User: A phenylalanine on a loop of a bacterial DUF35 domain-containing protein marks the site where this 88-residue minibinder sits.

Target: MTSAVEPRFYTQTWDLSYRHALGDTTSRFLAGLAEQRILGRRCPSCERVIVPARSFCDRDHTATSDWVEVATAGVVEMFTIVHEAFRGLPDPPYALAYATLDGADTALVGYVRGLDLTDLPSAVASLAVGNRVRVAFSDTPTGTAADYWFEPA

Starting binder: GPSPKMKSLTPEEAEKALAYALLMLYKMFQLLLGEEFSPEEQREILKEFAKKKPFFYGQFPDGDIVAFEIDPENADEVVERALEILNS

Backbone model:
Amino acid sequence: MTSAVEPRFYTQTWDLSYRHALGDTTSRFLAGLAEQRILGRRCPSCERVIVPARSFCDRDHTATSDWVEVATAGVVEMFTIVHEAFRGLPDPPYALAYATLDGADTALVGYVRGLDLTDLPSAVASLAVGNRVRVAFSDTPTGTAADYWFEPA
Amino acid sequence: GPSPKMKSLTPEEAEKALAYALLMLYKMFQLLLGEEFSPEEQREILKEFAKKKPFFYGQFPDGDIVAFEIDPENADEVVERALEILNS
Repeated sequence: MTSAVEPRFYTQTWDLSYRHALGDTTSRFLAGLAEQRILGRRCPSCERVIVPARSFCDRDHTATSDWVEVATAGVVEMFTIVHEAFRGLPDPPYALAYATLDGADTALVGYVRGLDLTDLPSAVASLAVGNRVRVAFSDTPTGTAADYWFEPA
Repeated sequence: GPSPKMKSLTPEEAEKALAYALLMLYKMFQLLLGEEFSPEEQREILKEFAKKKPFFYGQFPDGDIVAFEIDPENADEVVERALEILNS
């Protein structure tokens, strides 16, 4: 038998099924994407604006408080180009980036579009750490994290 | 330039770079599900990803561009390093 995680997560994700009936914080973050907004929450202890919005501050183990809208542009902290297929994720190749959006104190992961991944040197140069990215939003939101992606600024 | 900067990584540097790559994949998966996983669930998901021997090409906190894949012999160590980063 494979791990207890495999049957529930991988199969369910591919069919767009959720393991949980979304918590209030996650639901609000996802609803924000349909409004073309990136919402975070502030930790009342360390004051960090946590994006994506989380109900708990991982650093201080306290419940988060104020909702904070952050910018839809930011700085690449790291990236990867994935060449292997994983259940529940797109067919490779695809690019992922962590970007810290202006006003946020944590990085947000997202797919990157607007790259030619058959030209790896050019794609890599576009995503170099320190470069700017902008957030684009789906015109037909599904209420999931597929509703946004990064594009080179 | 036409060729990214490549360097020989120490085993520790390679493990850390692989852990960051694996963690990015995990965080995207987590976000698509809209879920907060327990530490044990996190470990199991990362292990399933590492079993695929993912090949990565990316730039990570040290700034150097690398291409790498997880060696099955080292997969558990990469997963534990990713968990350390995730929970630090």

How do they meet?

Reply: That residue is target Phe86. The binder's first helix lies across it and a largely hydrophobic sheet, while a binder strand pairs with the target backbone from Phe79 to His83. All structures and binding outcomes here are predictions, with no measurements behind them. Each variant is built from and compared with the reference, the best design so far.

User: Does p.Leu32Gln/p.Pro54Ala/p.Phe55Lys bring about stronger binding than the starting design?

Reply: Yes, stronger binding is predicted, and this becomes the reference. In the first helix, Leu32 rests against target Tyr111, Ala145 and Ala146; Gln32 hydrogen-bonds to target Tyr111 and the Gly88 backbone, plausibly satisfying polar groups that leucine cannot. Loop residue Ala54 keeps target Phe86 and adds Glu84, while Lys55 stops packing against target His83 but preserves their backbone pairing. No substitution earns sole credit.

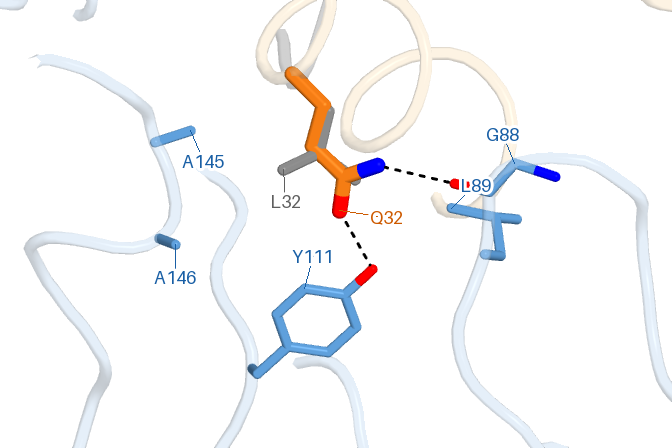
Binder p.Leu32Gln near target Gly88, Tyr111 and Ala145, with the old side chain gray, the new orange and target residues blue. Each close-up shows one of several predicted models, with close polar atoms joined by dashes; the text follows the consensus of the predictions, so the two can differ.

User: Choose one label for p.Pro2Ala/p.Leu33Ala: beneficial, detrimental, or neutral.

Reply: Beneficial in the prediction, so both substitutions carry forward. Pro2, near the terminus, only grazes target Pro121, and helical Leu33 brushes target Tyr18 and His20. Neither alanine makes lasting contact. Binder Phe29 now reaches target Arg87, but the contacts hardly explain the gain.

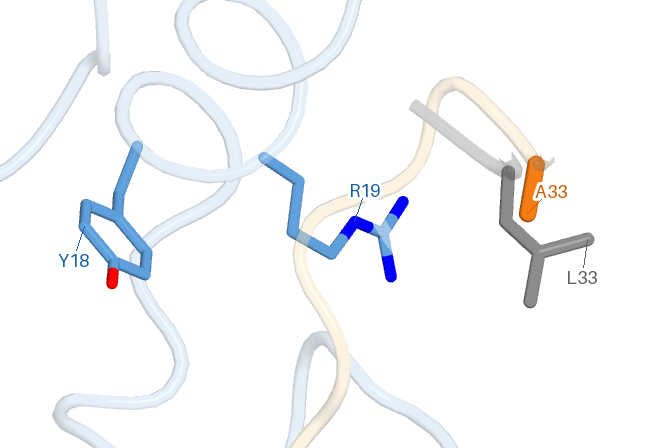
Binder p.Leu33Ala near target Tyr18 and Arg19.

User: What is the net effect of altering the reference with p.Met28Asn/p.Lys52Gly?

Reply: A net loss in predicted binding. Helical Met28 lies among target Leu89, Leu96, Val109, Gly110 and Tyr111. Asn28 hydrogen-bonds to that tyrosine but covers less of the patch, where burying an amide is probably costly. Gly52 also gives up the loop lysine's salt bridge to target Glu84 and hydrogen bond to the Ala85 backbone.

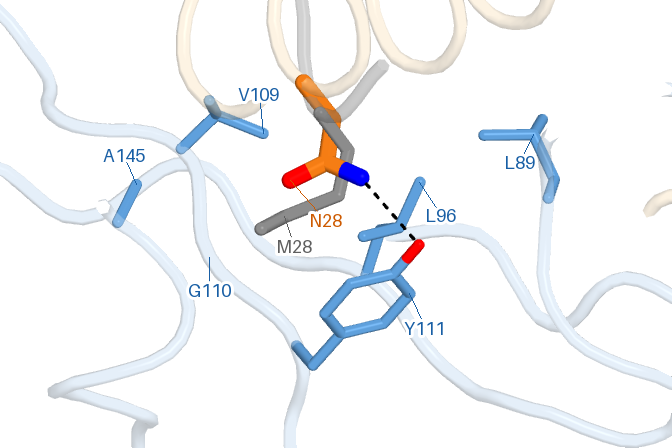
Binder p.Met28Asn among target Leu89, Leu96, Val109 and Tyr111.

User: I'm deciding whether to order p.Ser38Thr/p.Gly58Trp. Does it bind better or worse?

Reply: Worse; modelled binding drops. Loop position 38 makes no stable contact either way. On the binder strand, Gly58 skims target Phe79 and Thr80, whereas Trp58 reaches target Met78, and neighbouring Gln59 loses its backbone bond to target Phe79. The bulky ring may crowd the paired strands.

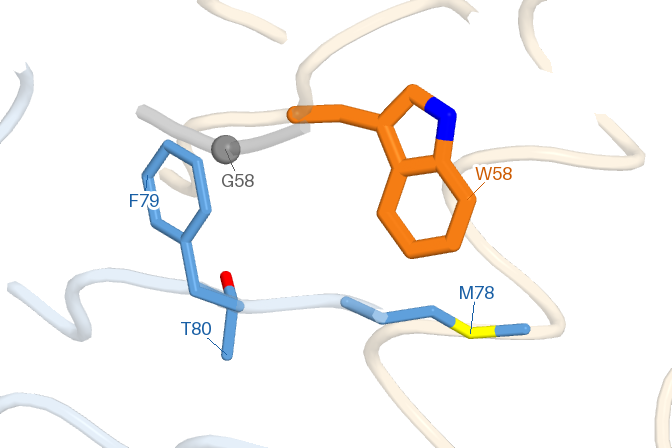
Binder p.Gly58Trp beside target Met78, Phe79 and Thr80.

User: Should I prioritize p.Leu31Tyr/p.Glu36Tyr/p.Phe37Asp?

Reply: No, deprioritize it; predicted binding falls sharply. In the reference, helical Leu31 nestles among target Phe29, Pro52, Ala145 and Tyr148. In the following loop, Glu36 forms a salt bridge with target Arg54 and hydrogen bonds with Ser55, while binder Phe37 has no persistent target contact. The variant cannot be placed reliably, so crowding and lost charge pairing are only possible explanations.

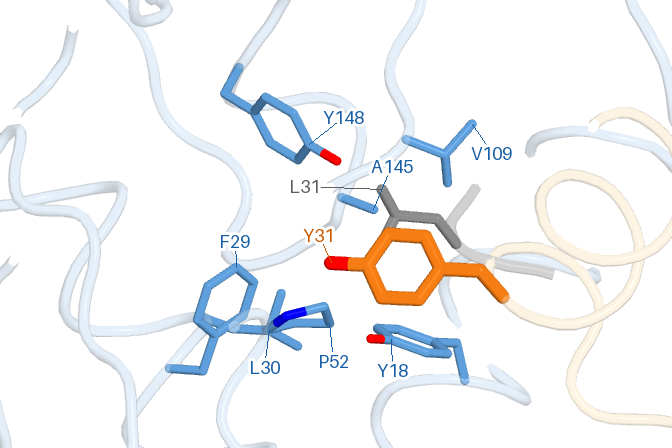
Binder p.Leu31Tyr with target Phe29, Pro52, Ala145 and Tyr148.

User: What happens to affinity when p.Phe29Trp/p.Gln30Tyr/p.Glu36Pro is introduced?

Reply: Computed affinity falls steeply. On the helix, Trp29 keeps target Arg87 and Gly88, adding Leu89 and a hydrogen bond to the Arg87 backbone, while Tyr30 loses glutamine's faint touch on target Arg54. Pro36 abandons the glutamate's links to target Leu22, Arg54 and Ser55. Losing those links and stiffening the loop may outweigh anything tryptophan adds.

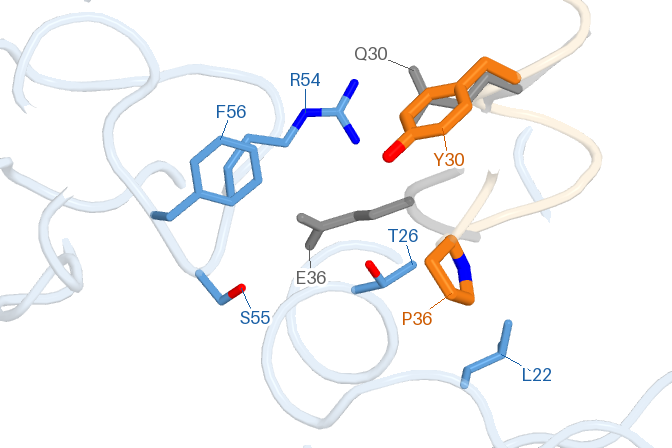
Binder p.Gln30Tyr/p.Glu36Pro near target Leu22, Arg54 and Ser55.

User: Does p.Leu25Ile/p.Glu40Arg/p.Tyr57Phe bring about stronger binding?

Reply: No; predicted binding roughly matches the reference, which stays. Like leucine, helical Ile25 meets target Val82, Phe86 and Leu89. Position 40, in the second helix, remains off the interface. Phe57 trades target His83 and Leu120 for packing against Ile81 and Val124, but keeps the strand's backbone hydrogen bonds, which need no tyrosine hydroxyl.

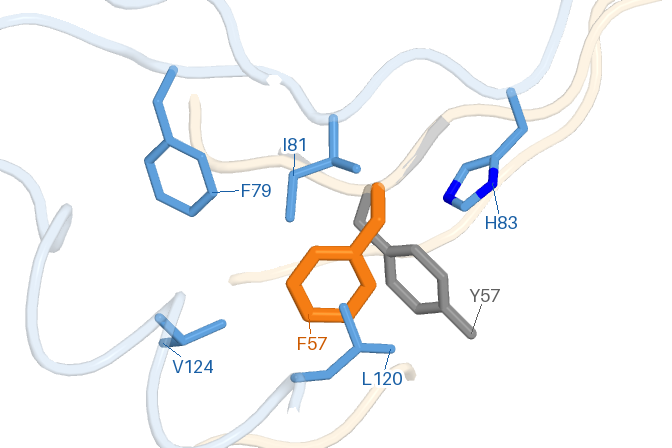
Binder p.Tyr57Phe near target Ile81, His83, Leu120 and Val124.

User: Is p.Phe37Ser/p.Glu48Tyr beneficial, detrimental, or neutral?

Reply: Strongly detrimental, as modelled. In the second helix, Tyr48 replaces a salt bridge to target Arg87 with a hydrogen bond to its backbone and contact with Phe86. Binder Leu25 and Met28 both lose target Leu89. Neither Phe37 nor Ser37 engages the target, but the ring might support the binder's own loop, so either substitution could be responsible.

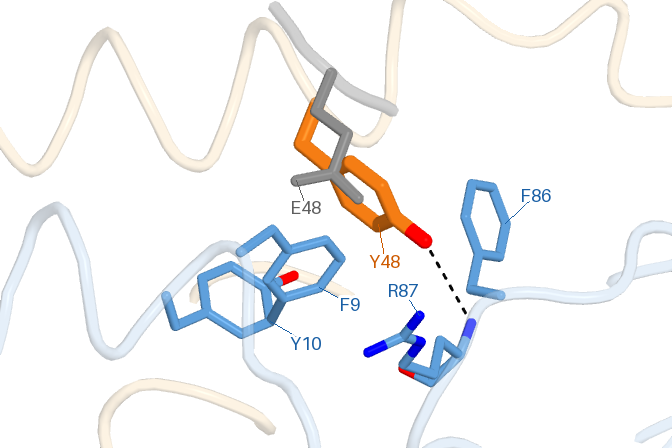
Binder p.Glu48Tyr beside target Phe86 and Arg87.

User: What is the net effect of p.Met28Leu/p.Ile65Trp?

Reply: A large net loss in predicted binding. Leu28 keeps target Leu89, Leu96 and Tyr111 but misses Val109 and Gly110, suggesting that a branched side chain lacks methionine's flexible reach. However, loop residue Trp65 adds target Leu120 to isoleucine's Val124 contact, and its bulk could also shift the fit.

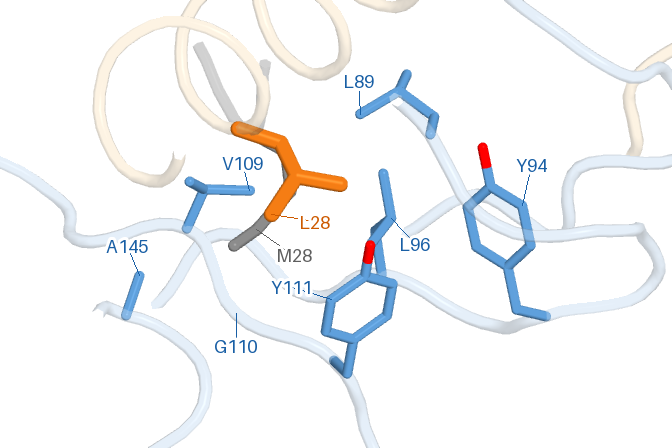
Binder p.Met28Leu among target Leu96, Val109, Gly110 and Tyr111.

User: If I order p.Glu35Arg/p.Ser38Thr, should I expect better or worse binding?

Reply: Neither, the prediction is about the same, and the reference stands. Loop position 35 only brushes target Thr26 with either charge, and Thr38 gains just a glancing touch on target Tyr18. Both seem too peripheral to matter much.

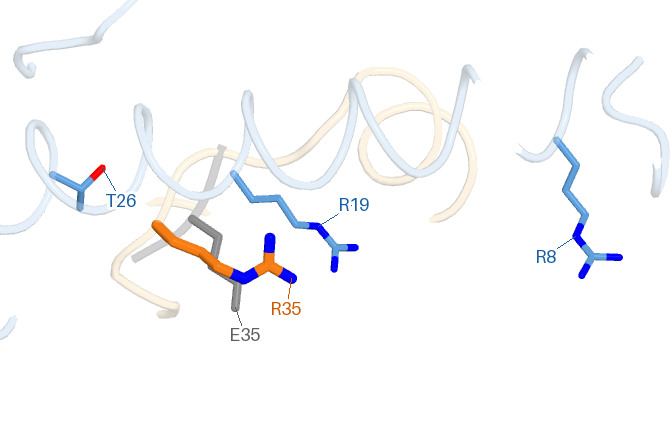
Binder p.Glu35Arg near target Arg8, Arg19 and Thr26.

User: Should p.Leu31Tyr/p.Gln59Lys be a priority to make?

Reply: No; expected binding falls. Tyr31 keeps target Pro52 and Ala145 and gains Val109, but loses target Phe29 and Tyr148, perhaps fitting that hydrophobic pocket poorly. On the strand, Gln59 hydrogen-bonds to the backbones of target Phe79 and Val129, whereas Lys59 scarcely reaches Phe79. Binder Lys55 also loses its pairing with target His83, so both helix and strand may suffer.

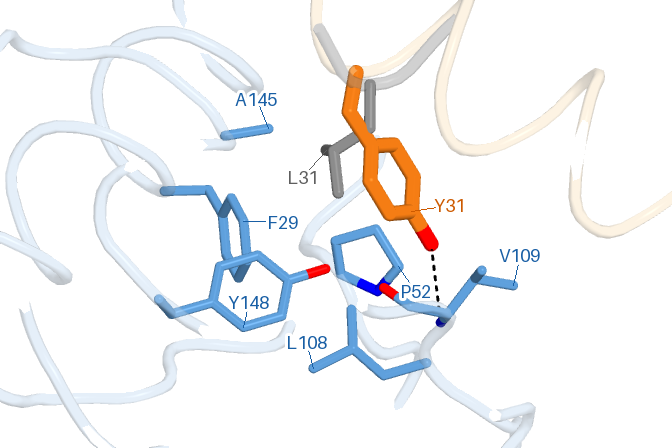
Binder p.Leu31Tyr among target Phe29, Pro52, Val109 and Tyr148.

User: What happens to affinity with p.Tyr20Ala/p.Phe37Pro?

Reply: Predicted affinity falls. Helical position 20 still touches target Met78 as alanine, and position 37 still has no steady target partner. Neighbouring Glu36, though, loses its packing against target Arg54 and its bond to the Ser55 backbone. Proline may distort this loop, although removing the tyrosine ring could contribute.

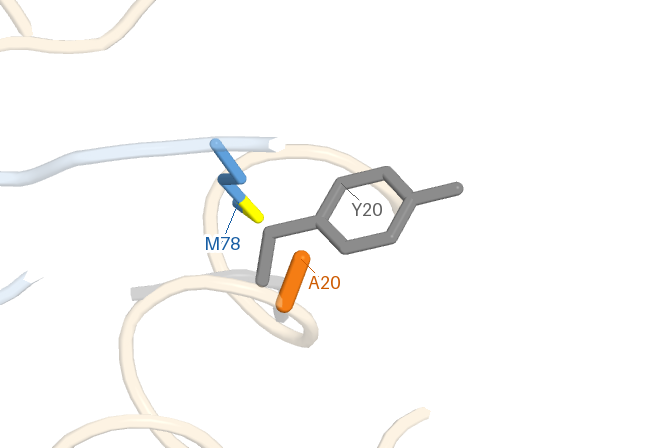
Binder p.Tyr20Ala beside target Met78.

User: Does p.Glu35Gln/p.Phe37Leu strengthen binding?

Reply: No; computed binding is about level, so the reference is retained. Gln35 grazes target Thr26 as glutamate does, and Leu37 stays off the target. Since the variants with aspartate, serine or proline at 37 all fare worse, a sizeable hydrophobic residue there may help the binder hold its shape.

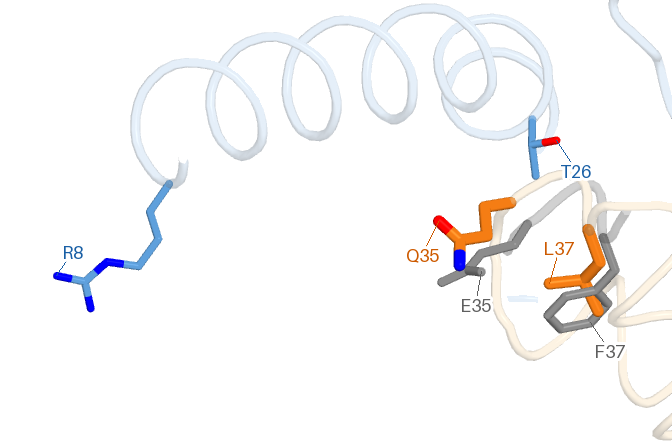
Binder p.Glu35Gln/p.Phe37Leu with target Arg8 and Thr26.

User: Which label fits p.Met24Leu/p.Glu35Arg: beneficial, detrimental, or neutral?

Reply: Beneficial by prediction, making this the reference. Helical Leu24 contacts target Met78, Phe79, Thr80 and Tyr98, just as methionine does, while Arg35 loses the faint contact with target Thr26. The earlier neutral variant containing Arg35 points toward Leu24 without isolating it. Leucine may fill the space with less flexibility to lose, but the contacts themselves show no reason for the gain.

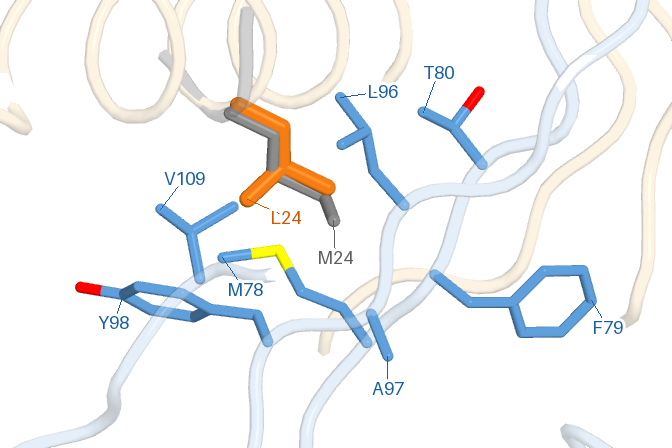
Binder p.Met24Leu against target Met78, Phe79, Thr80 and Tyr98.

User: What net effect does p.Tyr20Asn/p.Asn87Arg have?

Reply: Essentially none on predicted binding, so neither substitution is kept. Asn20 still meets target Met78, and binder position 87, in the third helix, remains outside the interface. Binder Gln59 loses its backbone bond to target Phe79, perhaps offset by new contacts such as binder Ala21 with target Thr80 and binder Leu24 with target Leu96.

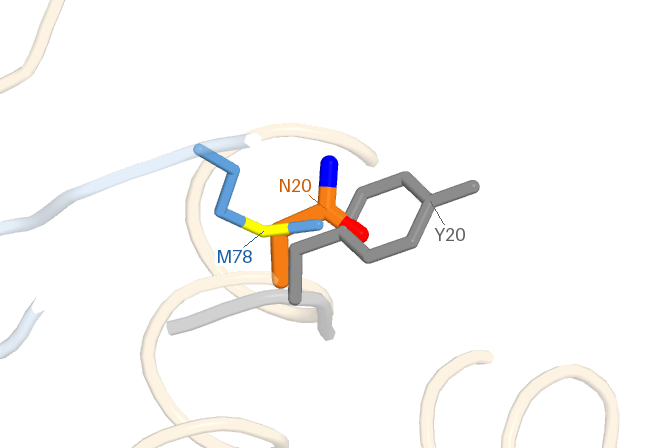
Binder p.Tyr20Asn beside target Met78.

User: I'm considering ordering p.Gln32Met/p.Phe60Met. Better or worse than the reference?

Reply: Worse; modelled binding drops. Met32 leans on target Ala145 and Ala146, forfeiting glutamine's hydrogen bonds to Gly88 and Tyr111. In the loop after the binder strand, Met60 loses phenylalanine's hold on target Met78 and Thr80, and binder Pro61 also leaves Met78. Either loss could explain the drop.

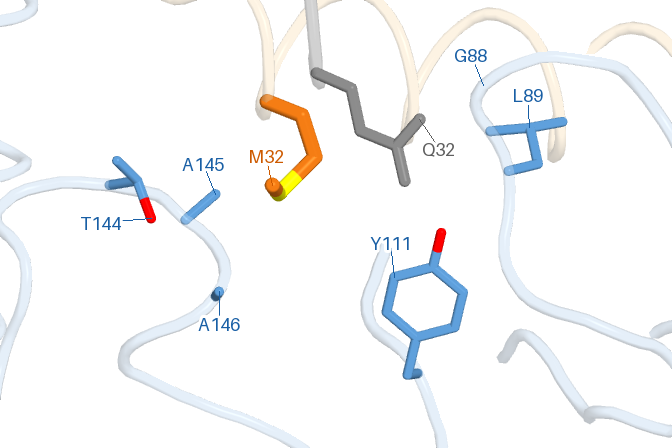
Binder p.Gln32Met near target Gly88, Tyr111, Ala145 and Ala146.

User: Which design is best overall?

Reply: The one carrying p.Pro2Ala/p.Met24Leu/p.Leu32Gln/p.Leu33Ala/p.Glu35Arg/p.Pro54Ala/p.Phe55Lys. It is predicted to bind far better than the start, with a confidently modelled interface.

Final binder: GASPKMKSLTPEEAEKALAYALLLLYKMFQLQAGREFSPEEQREILKEFAKKKAKFYGQFPDGDIVAFEIDPENADEVVERALEILNS

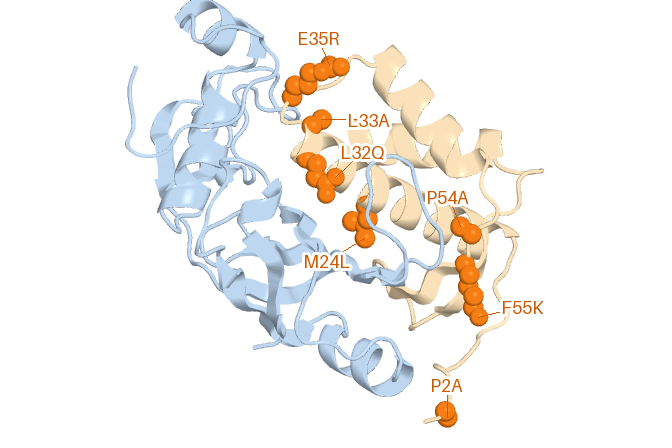
The whole final complex, with the target pale blue, the binder pale orange and side chains that differ from the start as orange spheres.

User: What does this target want from a binder?

Reply: The predictions favor a hydrophobic helix face with closely fitting side chains: Leu24 against target Met78 and Tyr98, leucine or isoleucine at 25 against target Phe86, flexible Met28 reaching target Val109 and Gly110, and Leu31 beside target Pro52 and Tyr148. Polar partners border that face, with Gln32 bonding to target Gly88 and Tyr111, Glu36 pairing with target Arg54, and Lys52 reaching the target Ala85 backbone.

They also favor backbone pairing from binder Lys55, Tyr57 and Gln59 to target His83, Ile81 and Phe79, with small Gly58 in the strand and aromatic Phe60 over target Met78. Binder positions 35, 38, 40 and 87 appear tolerant.

Because the substitutions come in groups, the cautions are inferences. The predictions argue against shortening or branching Met28, enlarging positions 31, 58 or 65, removing the charges at 36, 48 or 52, giving up the glutamines at 32 or 59, and putting a polar residue or proline at 37.